User: The target is aromatic-ring-hydroxylating dioxygenase subunit beta, from Gammaproteobacteria.

Target sequence: MVSPELHMAAAAAVFREADCLDRWQWQDWLDMFTDDCEFWCPAWVDEETLGDDPDRYVSFFYLAGRAALGDRVFRVESGLTPFVTPLPRTCHVISNVHVTAPDATQLQVSSHWQTSTYHRRQTVHLFGFYDHTLVRDGERWRIARKKITLLNDHLDLPIDFNQI

Starting nanobody, numbered sequentially along the chain: EVQLVESGGGLVQAGGSLRLSCAASGFTVSSYIMGWYRQAPGKQRVVVASISREGSTLYSNSVKGRFTISRDNAKNTVYLQMNSLKPEDTAVYYCAKVNSGPSGGPGRITFYWGQGTQVTVSS

Predicted starting complex, target first:
């Protein structure tokens, strides 16, 4: 539906967002989001039903605005997490990128994601679907919305924004 | 050259107060996360309080409600007001500049430490 050039640009933005997380480039990651962005990971309400209405269901993560994301990053950068364990190592792999353009200023991007996370000598594999809304900002695309569908949403270990 | 000079430590009775100061040179404190950390004998250095580039603050649970971090950008100085001190607060207190890794490469959080100031809280 979109031109190959737009498809490549959208995929590059989604890949770069994940790469910033994997390389611990927190300020570069924050800069990709619009001021009024939404970062949302809904929880499953039962084995077959995603709680995909944040007004009706509790979410695993729901962060409104870049300032809220910044607060999460601040905790990581200050070392408030335990110093006896290093930051989790993560590797995001993203595929199945599909792009539509509702208008000249927006791209809707769906994809599949998986993240391998290594922390305290344990490996956790997370996976699911992304939905990104990208908006034009000059010569770049910024993220107005990141919706993360986490398929294995019940884990024995805590996870944070940088693993999804 | 980056320098952090802590002052204001000393001996104080439980329930008392102290104010620590960290005078910074070689960089602008508002451009970095700044924090106070402490190390008790035989223990690891742990975060006490931090102030973000934007001025947001956070505290460890053990000091929340008793300690206040602040900064004065005109004096390029970070402060830690310590109230209702307890013997458990006895430690060397360090001011730190927090560095994130360079843009475009693998990031790493590192710390530039001051020399530290001793705080001793007697019963």
């Amino acid at each position: 539906m979109v031109s190959p050039e737009l498809h490549m640009a959208a995929a590059a933005a989604v890949f770069r967002e994940a790469d910033c997380l994997d390389r611990w480039q927190w300020q570069d990651w924050l800069d990709m989001f619009t001021d009024d962005c939404e970062f949302w990971c809904p929880a499953w309400v039962d084995e077959e039903t995603l709680g995909d209405d944040p007004d009706r269901y509790v979410s695993f993560f729901y962060l409104a605005g870049r300032a809220a994301l910044g607060d999460r990053v601040f905790r990581v950068e200050s070392g408030l997490t335990p110093f006896v364990t290093p930051l989790p190592r993560t590797c995001h792999v993203i595929s199945n990128v599909h792009v539509t353009a509702p208008d000249a200023t927006q791209l809707q991007v769906s994809s599949h994601w998986q993240t391998s996370t290594y922390h305290r000598r344990q490996t956790v594999h997370l996976f699911g679907f992304y939905d990104h809304t990208l908006v034009r900002d000059g010569e770049r695309w910024r993220i107005a919305r990141k919706k993360i569908t986490l398929l294995n949403d019940h884990l024995d270990l805590p996870i944070d924004f940088n693993q999804i | 050259e980056v320098q952090l000079v802590e002052s204001g430590g000393g001996l104080v009775q439980a329930g008392g107060s102290l104010r620590l100061s960290c005078a910074a040179s070689g960089f602008t404190v508002s451009s970095y996360i700044m924090g106070w950390y402490r190390q008790a004998p035989g223990k690891q250095r742990v975060v006490v309080a931090s102030i973000s580039r934007e001025g947001s603050t956070l505290y460890s649970n053990s000091v929340k409600g008793r300690f206040t971090i602040s900064r004065d950008n005109a004096k390029n100085t970070v402060y830690l007001q310590m109230n209702s001190l307890k013997p458990e607060d006895t430690a060397v207190y360090y001011c730190a500049k927090v560095n994130s890794g360079p843009s475009g490469g693998p990031g790493r959080i590192t710390f530039y430490w001051g020399q530290g100031t001793q705080v001793t809280v007697s019963s």

Advisor: All structures and binding outcomes here are computer predictions, not measurements.

User: The first step is Ser52Asn/Tyr59Phe/Pro106Leu. In the binder's CDR2, Ser52 rests on target Phe74 and Tyr59 grazes target Leu80; in CDR3, Pro106 grazes target Arg23. What happens?

Advisor: The design ranks higher and becomes the running best. Leu106 lies against target Arg23 and Trp24, while Asn52 and Phe59 keep the old contacts. Target Ser78 gains a hydrogen bond from binder Ser50 and contact with binder Leu58. Leucine's longer nonpolar reach may help, though no mutation is isolated.

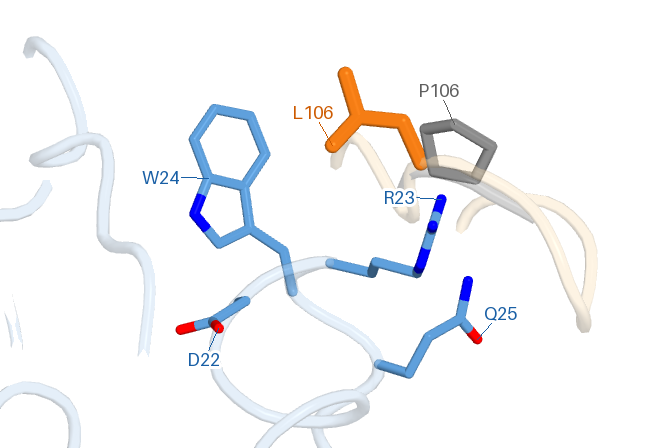
Pro106Leu beside target Arg23 and Trp24, with the old side chain gray, the new one orange and target residues blue. In every panel, a dashed line is a polar contact in that particular model; the discussion ignores those that don't recur across predictions.

User: Next is Ile33Met/Ser50Arg/Ile109Leu. Ile33 in CDR1 touches target Phe74 and Glu77, Ser50 in CDR2 meets target Phe74 and Ser78, and Ile109 in CDR3 touches target Trp26 and Glu77.

Advisor: Computed binding goes down sharply, and no reliable complex emerges. Arginine may be too large for the serine's space.

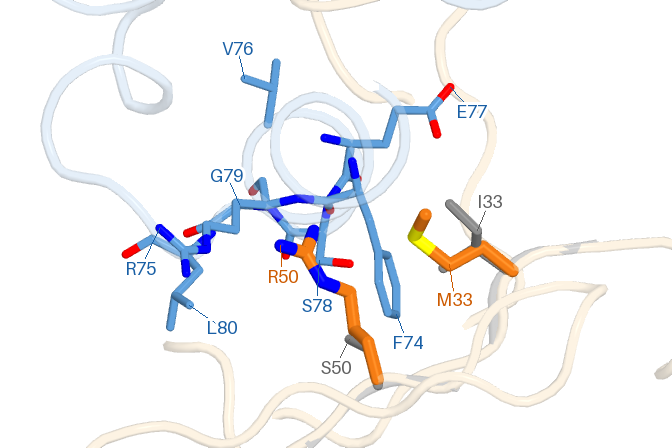
Ser50Arg/Ile33Met overlaid on the earlier pose, near target Phe74, Glu77 and Ser78.

User: What about Leu58Phe/Pro102Asp/Ser103Ile? Leu58 in CDR2 sits against target Phe74, Arg75, Ser78 and Leu80. In CDR3, Pro102's backbone hydrogen-bonds to target Gln25, and Ser103 bonds to target Asp28.

Advisor: It ranks far lower, with no dependable placement. Crowding by the ring or loss of the serine's bond could contribute.

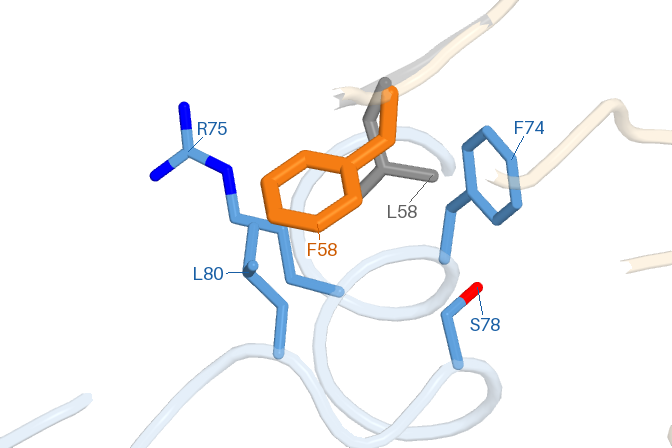
Leu58Phe overlaid on the earlier pose, near target Phe74, Arg75 and Leu80.

User: And Asn52Trp/Gly107Leu/Ile109Asn? Asn52 touches target Phe74, Gly107 in CDR3 bonds backbone to backbone with target Arg23, and Ile109 meets target Trp26 and Glu77.

Advisor: This is predicted to be very harmful, and the binding geometry is uncertain. Replacing glycine may strain the loop, while asparagine removes nonpolar surface at 109.

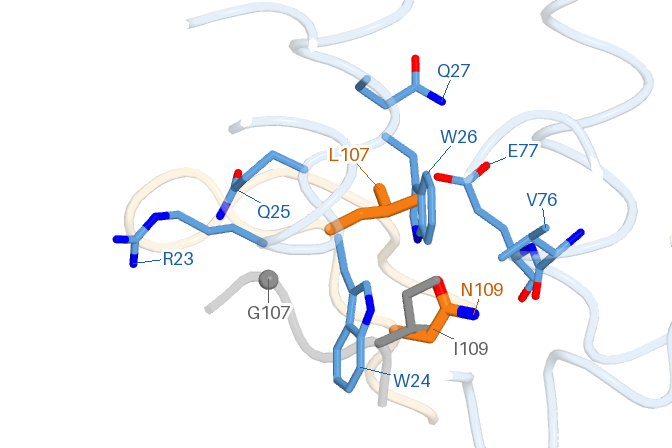
Ile109Asn/Gly107Leu overlaid on the earlier pose, near target Arg23, Trp26 and Glu77.

User: How does Leu58Ile/Pro102Phe/Leu106Arg fare? Leu58 covers the patch around target Phe74, Pro102 bonds to target Gln25, and Leu106 covers target Arg23 and Trp24.

Advisor: It ranks lower. Ile58 loses target Ser78 and Leu80, and Arg106 only skims the leucine's partners, perhaps repelled by target Arg23. Binder Ser50 and Gly105 lose their hydrogen bonds. Phe102 does meet target Arg23 and Gln25, and binder Ser100 gains a bond to target Glu77, apparently without compensating.

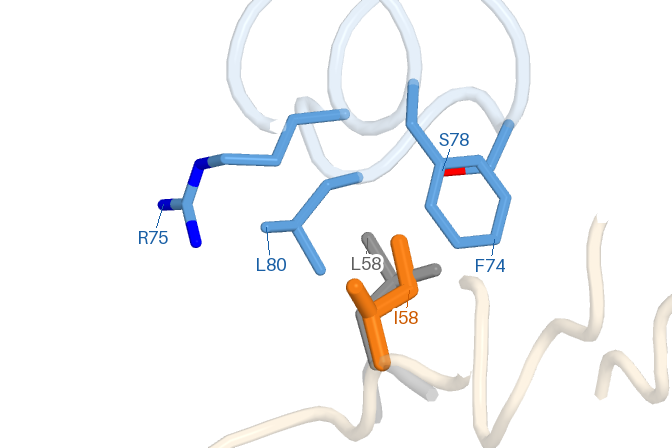
Leu58Ile with target Phe74, Arg75, Ser78 and Leu80.

User: Consider Ser100Arg/Gly105Ile/Ile109Leu, all in CDR3. Ser100 grazes target Glu77, Gly105's backbone bonds to target Gln25, and Ile109 touches target Trp26 and Glu77.

Advisor: A much weaker binder is expected. Arg100 forms a salt bridge with target Glu77 and touches target Gln27, and Ile105 keeps the backbone bond. However, Leu109 loses target Trp26, and binder Leu58 loses target Ser78. Altered shape at 105 or 109 may outweigh the charge pairing.

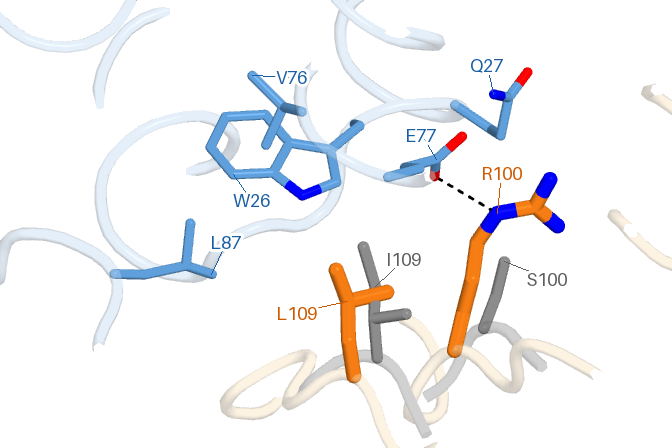
Ile109Leu/Ser100Arg with target Trp26, Gln27 and Glu77.

User: What of Ile33Met/Gly107Leu/Ile109Tyr? Both isoleucines touch target Glu77, and Gly107 bonds to the backbone of target Arg23.

Advisor: It ranks far lower and cannot be placed reliably. Extra bulk at 107 and 109 might keep CDR3 from settling against the target.

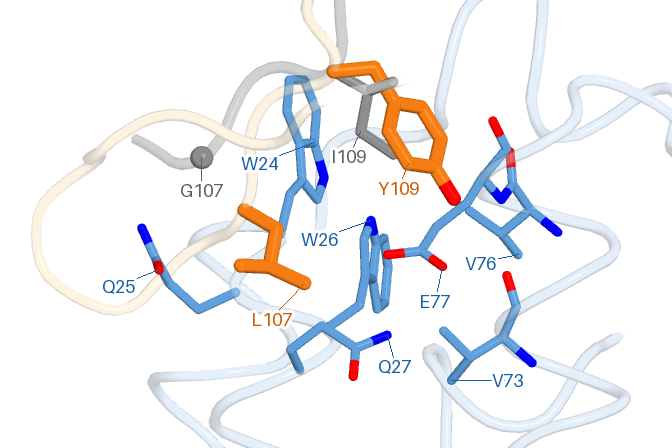
Ile109Tyr/Gly107Leu overlaid on the earlier pose, near target Trp24, Trp26 and Glu77.

User: Next comes Leu58Ile/Ser100Tyr/Pro102Met. Leu58 covers the target's Phe74 patch, Ser100 grazes target Glu77, and Pro102 bonds to target Gln25.

Advisor: The set is predicted to be harmless, ranking about level, so the running best stays. Ile58 keeps target Leu80 this time, Tyr100 bonds to the backbone of target Trp24, and Met102 rests on target Gln25. Binder Ser50 and Gly105 lose their hydrogen bonds, so gains and losses may cancel.

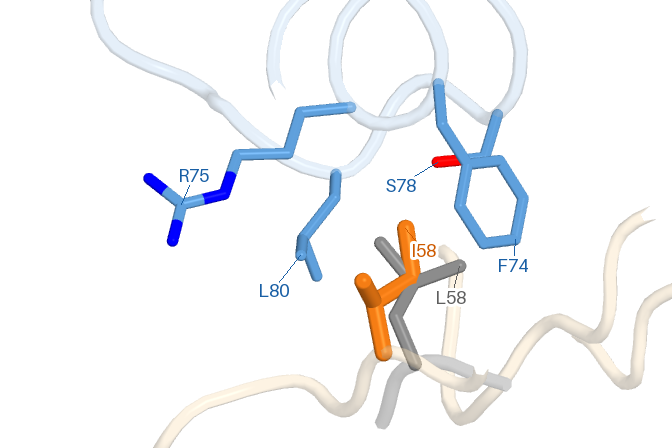
Leu58Ile beside target Phe74, Arg75 and Leu80.

User: And Ile51Leu/Asn52Asp/Ile109Leu? In CDR2, Ile51 skims target Phe74 and Asn52 rests on it; Ile109 meets target Trp26 and Glu77.

Advisor: Computed binding drops steeply, leaving no trustworthy pose. A negative charge may be unwelcome against the aromatic ring, or position 109 may need isoleucine's branching.

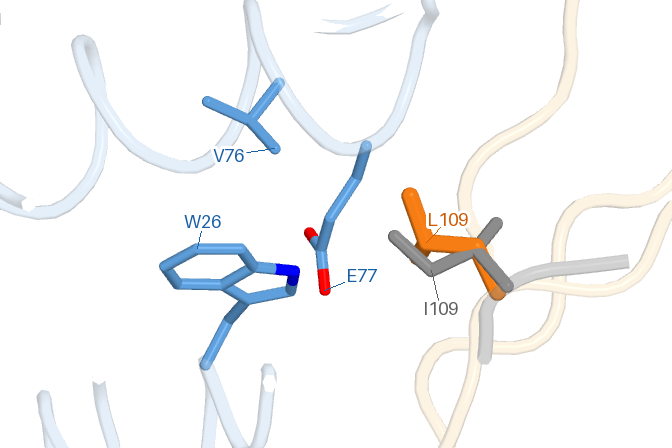
Ile109Leu overlaid on the earlier pose, near target Trp26, Val76 and Glu77.

User: What about Gly104Ser/Gly105Asn/Ile109Leu? In CDR3, Gly104 grazes target Gln25, Gly105 bonds to it, and Ile109 touches target Trp26 and Glu77.

Advisor: This ranks far lower, with the complex unresolved. The loop may need its flexible glycines. Ile109Leu keeps appearing in large predicted losses, but never alone.

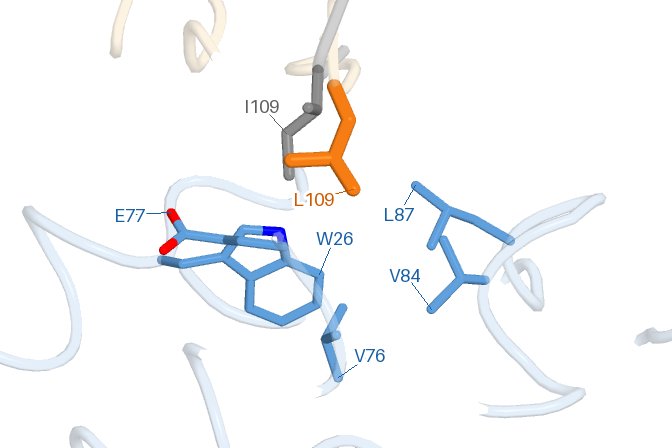
Ile109Leu with target Trp26, Val76 and Glu77.

User: How about Ser100Arg/Pro102Leu/Phe111Arg? Ser100 and Phe111, both in CDR3, only brush target Glu77, and Pro102 bonds to target Gln25.

Advisor: Computed binding goes up sharply, making this the running best. Arg100 forms a salt bridge with target Glu77 and lies against target Gln27. Arg111 hydrogen-bonds to the backbone of target Glu77 and Ser78, and Leu102 rests on target Gln25. Long, positive side chains plausibly suit this acidic spot and its backbone carbonyls. The same salt bridge accompanies a large loss in step six, so it is no guarantee by itself.

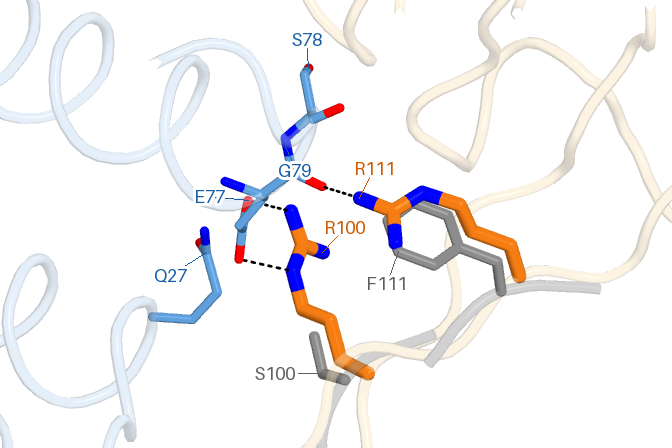
Phe111Arg/Ser100Arg with target Gln27, Glu77 and Ser78.

User: Next is Ile51Val/Phe59Met/Arg100His. Ile51 skims target Phe74, Phe59 skims target Leu80, and Arg100 pairs with target Glu77.

Advisor: It is expected to be a weaker binder. His100 hydrogen-bonds to target Glu77 and the backbone of target Trp24, and joins binder Ile109 against target Trp26, but the salt bridge is gone. Val51 changes little, Met59 has no steady contact, Leu106 loses target Trp24, and Arg111 loses target Ser78. Mostly neutral histidine may replace arginine poorly.

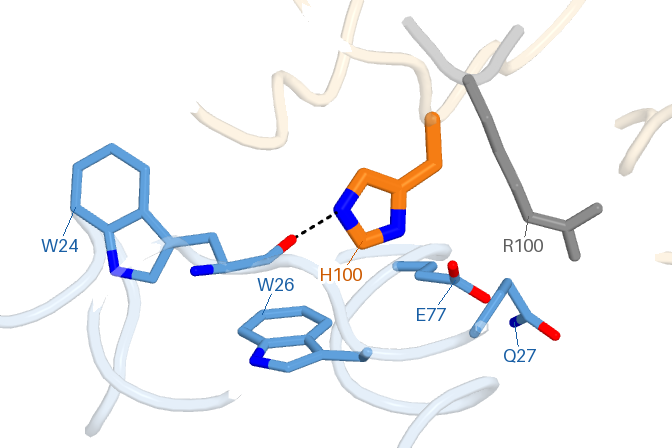
Arg100His with target Trp24, Trp26, Gln27 and Glu77.

User: And Ser50Asn/Gly105Ser/Gly107Pro? Ser50 bonds to target Ser78, Gly105 now just brushes target Arg23 and Gln25, and Gly107 bonds to target Arg23.

Advisor: These mutations are predicted to be very harmful, and no convincing arrangement appears. Proline restricts the backbone and lacks an amide hydrogen, which could disrupt the bond at 107.

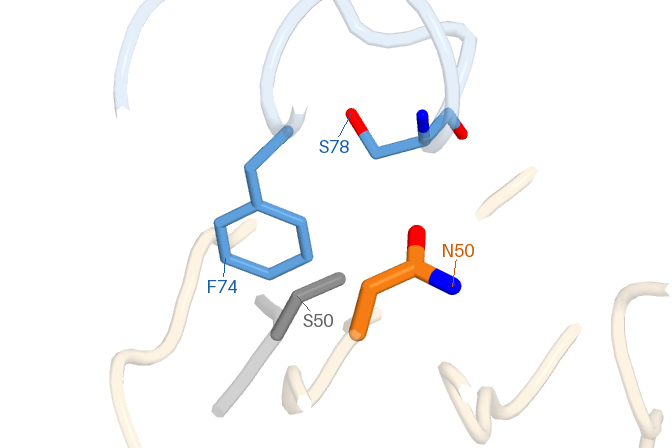
Ser50Asn with target Phe74 and Ser78.

User: What does Asn52Phe/Gly105Trp/Leu106Glu do? Asn52 touches target Phe74, Gly105 brushes target Arg23 and Gln25, and Leu106 covers target Arg23 and Trp24.

Advisor: It ranks far lower, without a settled pose. Tryptophan may crowd the loop, and glutamate may be a poor cover for the target's indole ring.

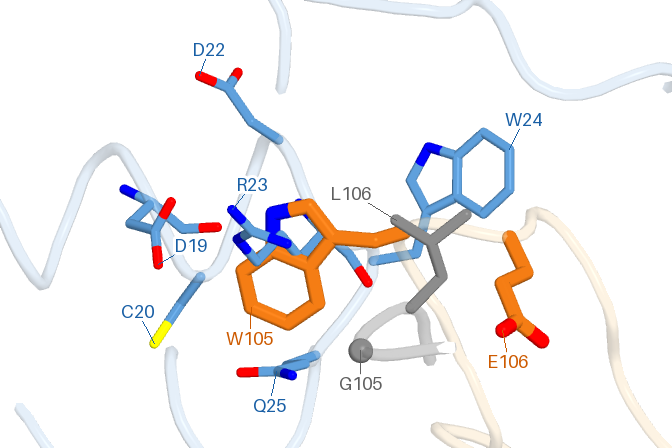
Gly105Trp/Leu106Glu overlaid on the earlier pose, near target Asp22, Arg23 and Trp24.

User: Consider Leu58Asn/Phe59Asn/Leu106Val. Leu58 touches target Phe74, Arg75 and Leu80, Phe59 skims target Leu80, and Leu106 covers target Arg23 and Trp24.

Advisor: Computed binding goes far down. Asn58 loses target Arg75, while Asn59 and Val106 keep the same partners. That small contact change hardly explains the drop, though polar asparagine probably suits the greasy patch less well.

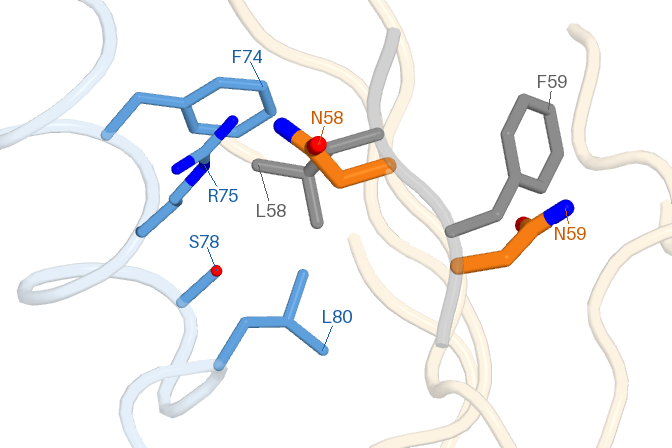
Leu58Asn/Phe59Asn with target Phe74, Arg75 and Leu80.

User: How does Val98Tyr/Leu102Lys/Gly105Asp fare? In CDR3, Val98 grazes target Glu77, Leu102 rests on target Gln25, and Gly105 brushes target Arg23 and Gln25.

Advisor: It is expected to bind much more weakly, and its placement is uncertain. Added bulk at 98 or new charges in the loop might be responsible.

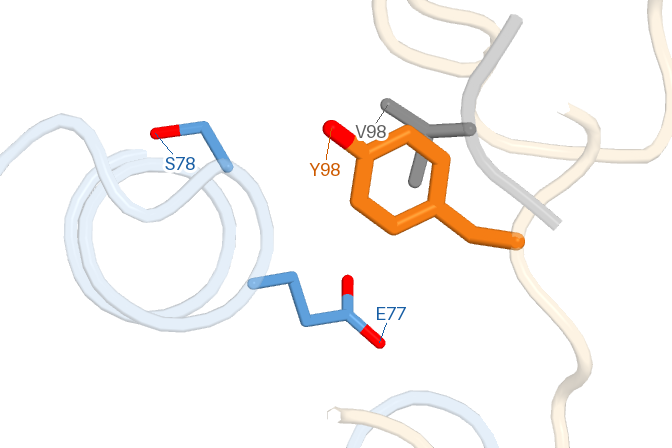
Val98Tyr with target Glu77 and Ser78.

User: And Ile33Leu/Asn52Thr/Leu106Gly? Ile33 touches target Phe74 and Glu77, Asn52 touches target Phe74, and Leu106 covers target Arg23 and Trp24.

Advisor: The design ranks far lower, with no reliable complex to inspect. Glycine removes the side chain at 106, and altered branching may spoil the fit around target Phe74.

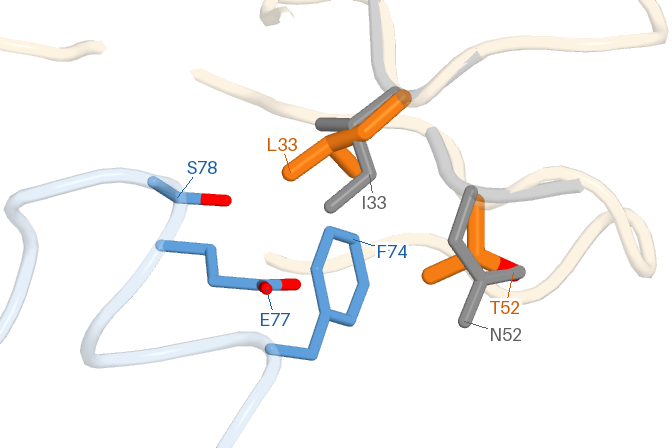
Ile33Leu/Asn52Thr overlaid on the earlier pose, near target Phe74, Glu77 and Ser78.

User: What about Thr57Met/Leu58Ser/Arg100His? Thr57 in CDR2 skims target Phe74, Leu58 touches target Phe74, Arg75 and Leu80, and Arg100 pairs with target Glu77.

Advisor: This is predicted to be very harmful. Met57 still skims target Phe74, which is now Ser58's only partner. His100 offers target Glu77 a hydrogen bond instead of a salt bridge, and binder Ser50 and Arg111 lose their bonds to target Ser78. Reduced nonpolar cover and lost charge likely both matter.

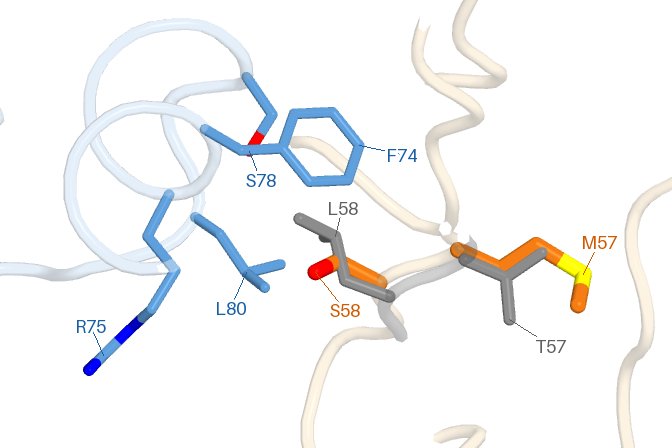
Leu58Ser/Thr57Met with target Phe74, Arg75 and Leu80.

User: Which design is best overall?

Advisor: The one carrying Ser52Asn/Tyr59Phe/Pro106Leu and Ser100Arg/Pro102Leu/Phe111Arg ranks far higher than the start, with a confidently predicted interface.

Its sequence: EVQLVESGGGLVQAGGSLRLSCAASGFTVSSYIMGWYRQAPGKQRVVVASINREGSTLFSNSVKGRFTISRDNAKNTVYLQMNSLKPEDTAVYYCAKVNRGLSGGLGRITRYWGQGTQVTVSS

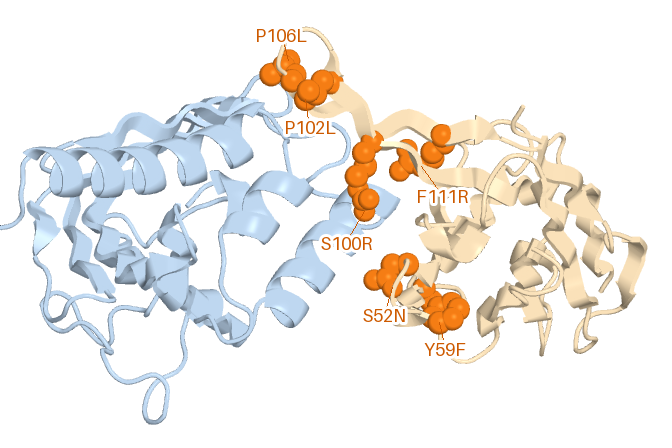
The whole final complex, with the target pale blue, the binder pale orange and side chains that differ from the start as orange spheres.

User: What does this target want from a binder?

Advisor: The predictions favor long, positive side chains around target Glu77: binder Arg100 for the salt bridge and Arg111 for the nearby backbone. They also favor aliphatic cover, with binder Ile33 and Leu58 on target Phe74, Ile109 against target Glu77, Leu102 on target Gln25, and Leu106 over target Arg23 and Trp24.

Hydrogen bonds complete the fit: small binder Ser50 reaches target Ser78, and Gly107 pairs with the backbone of target Arg23. In the binder's framework, Tyr37 bonds to the backbone of target Ser78 and Val47 touches target Leu80, though neither is varied.

The predictions disfavor polar residues at binder position 58, histidine in place of Arg100, larger residues at 50, and replacement of Ile33, Ile109, Gly105 or Gly107, even by similar side chains. Because every step combines mutations, these preferences for single positions remain inferences.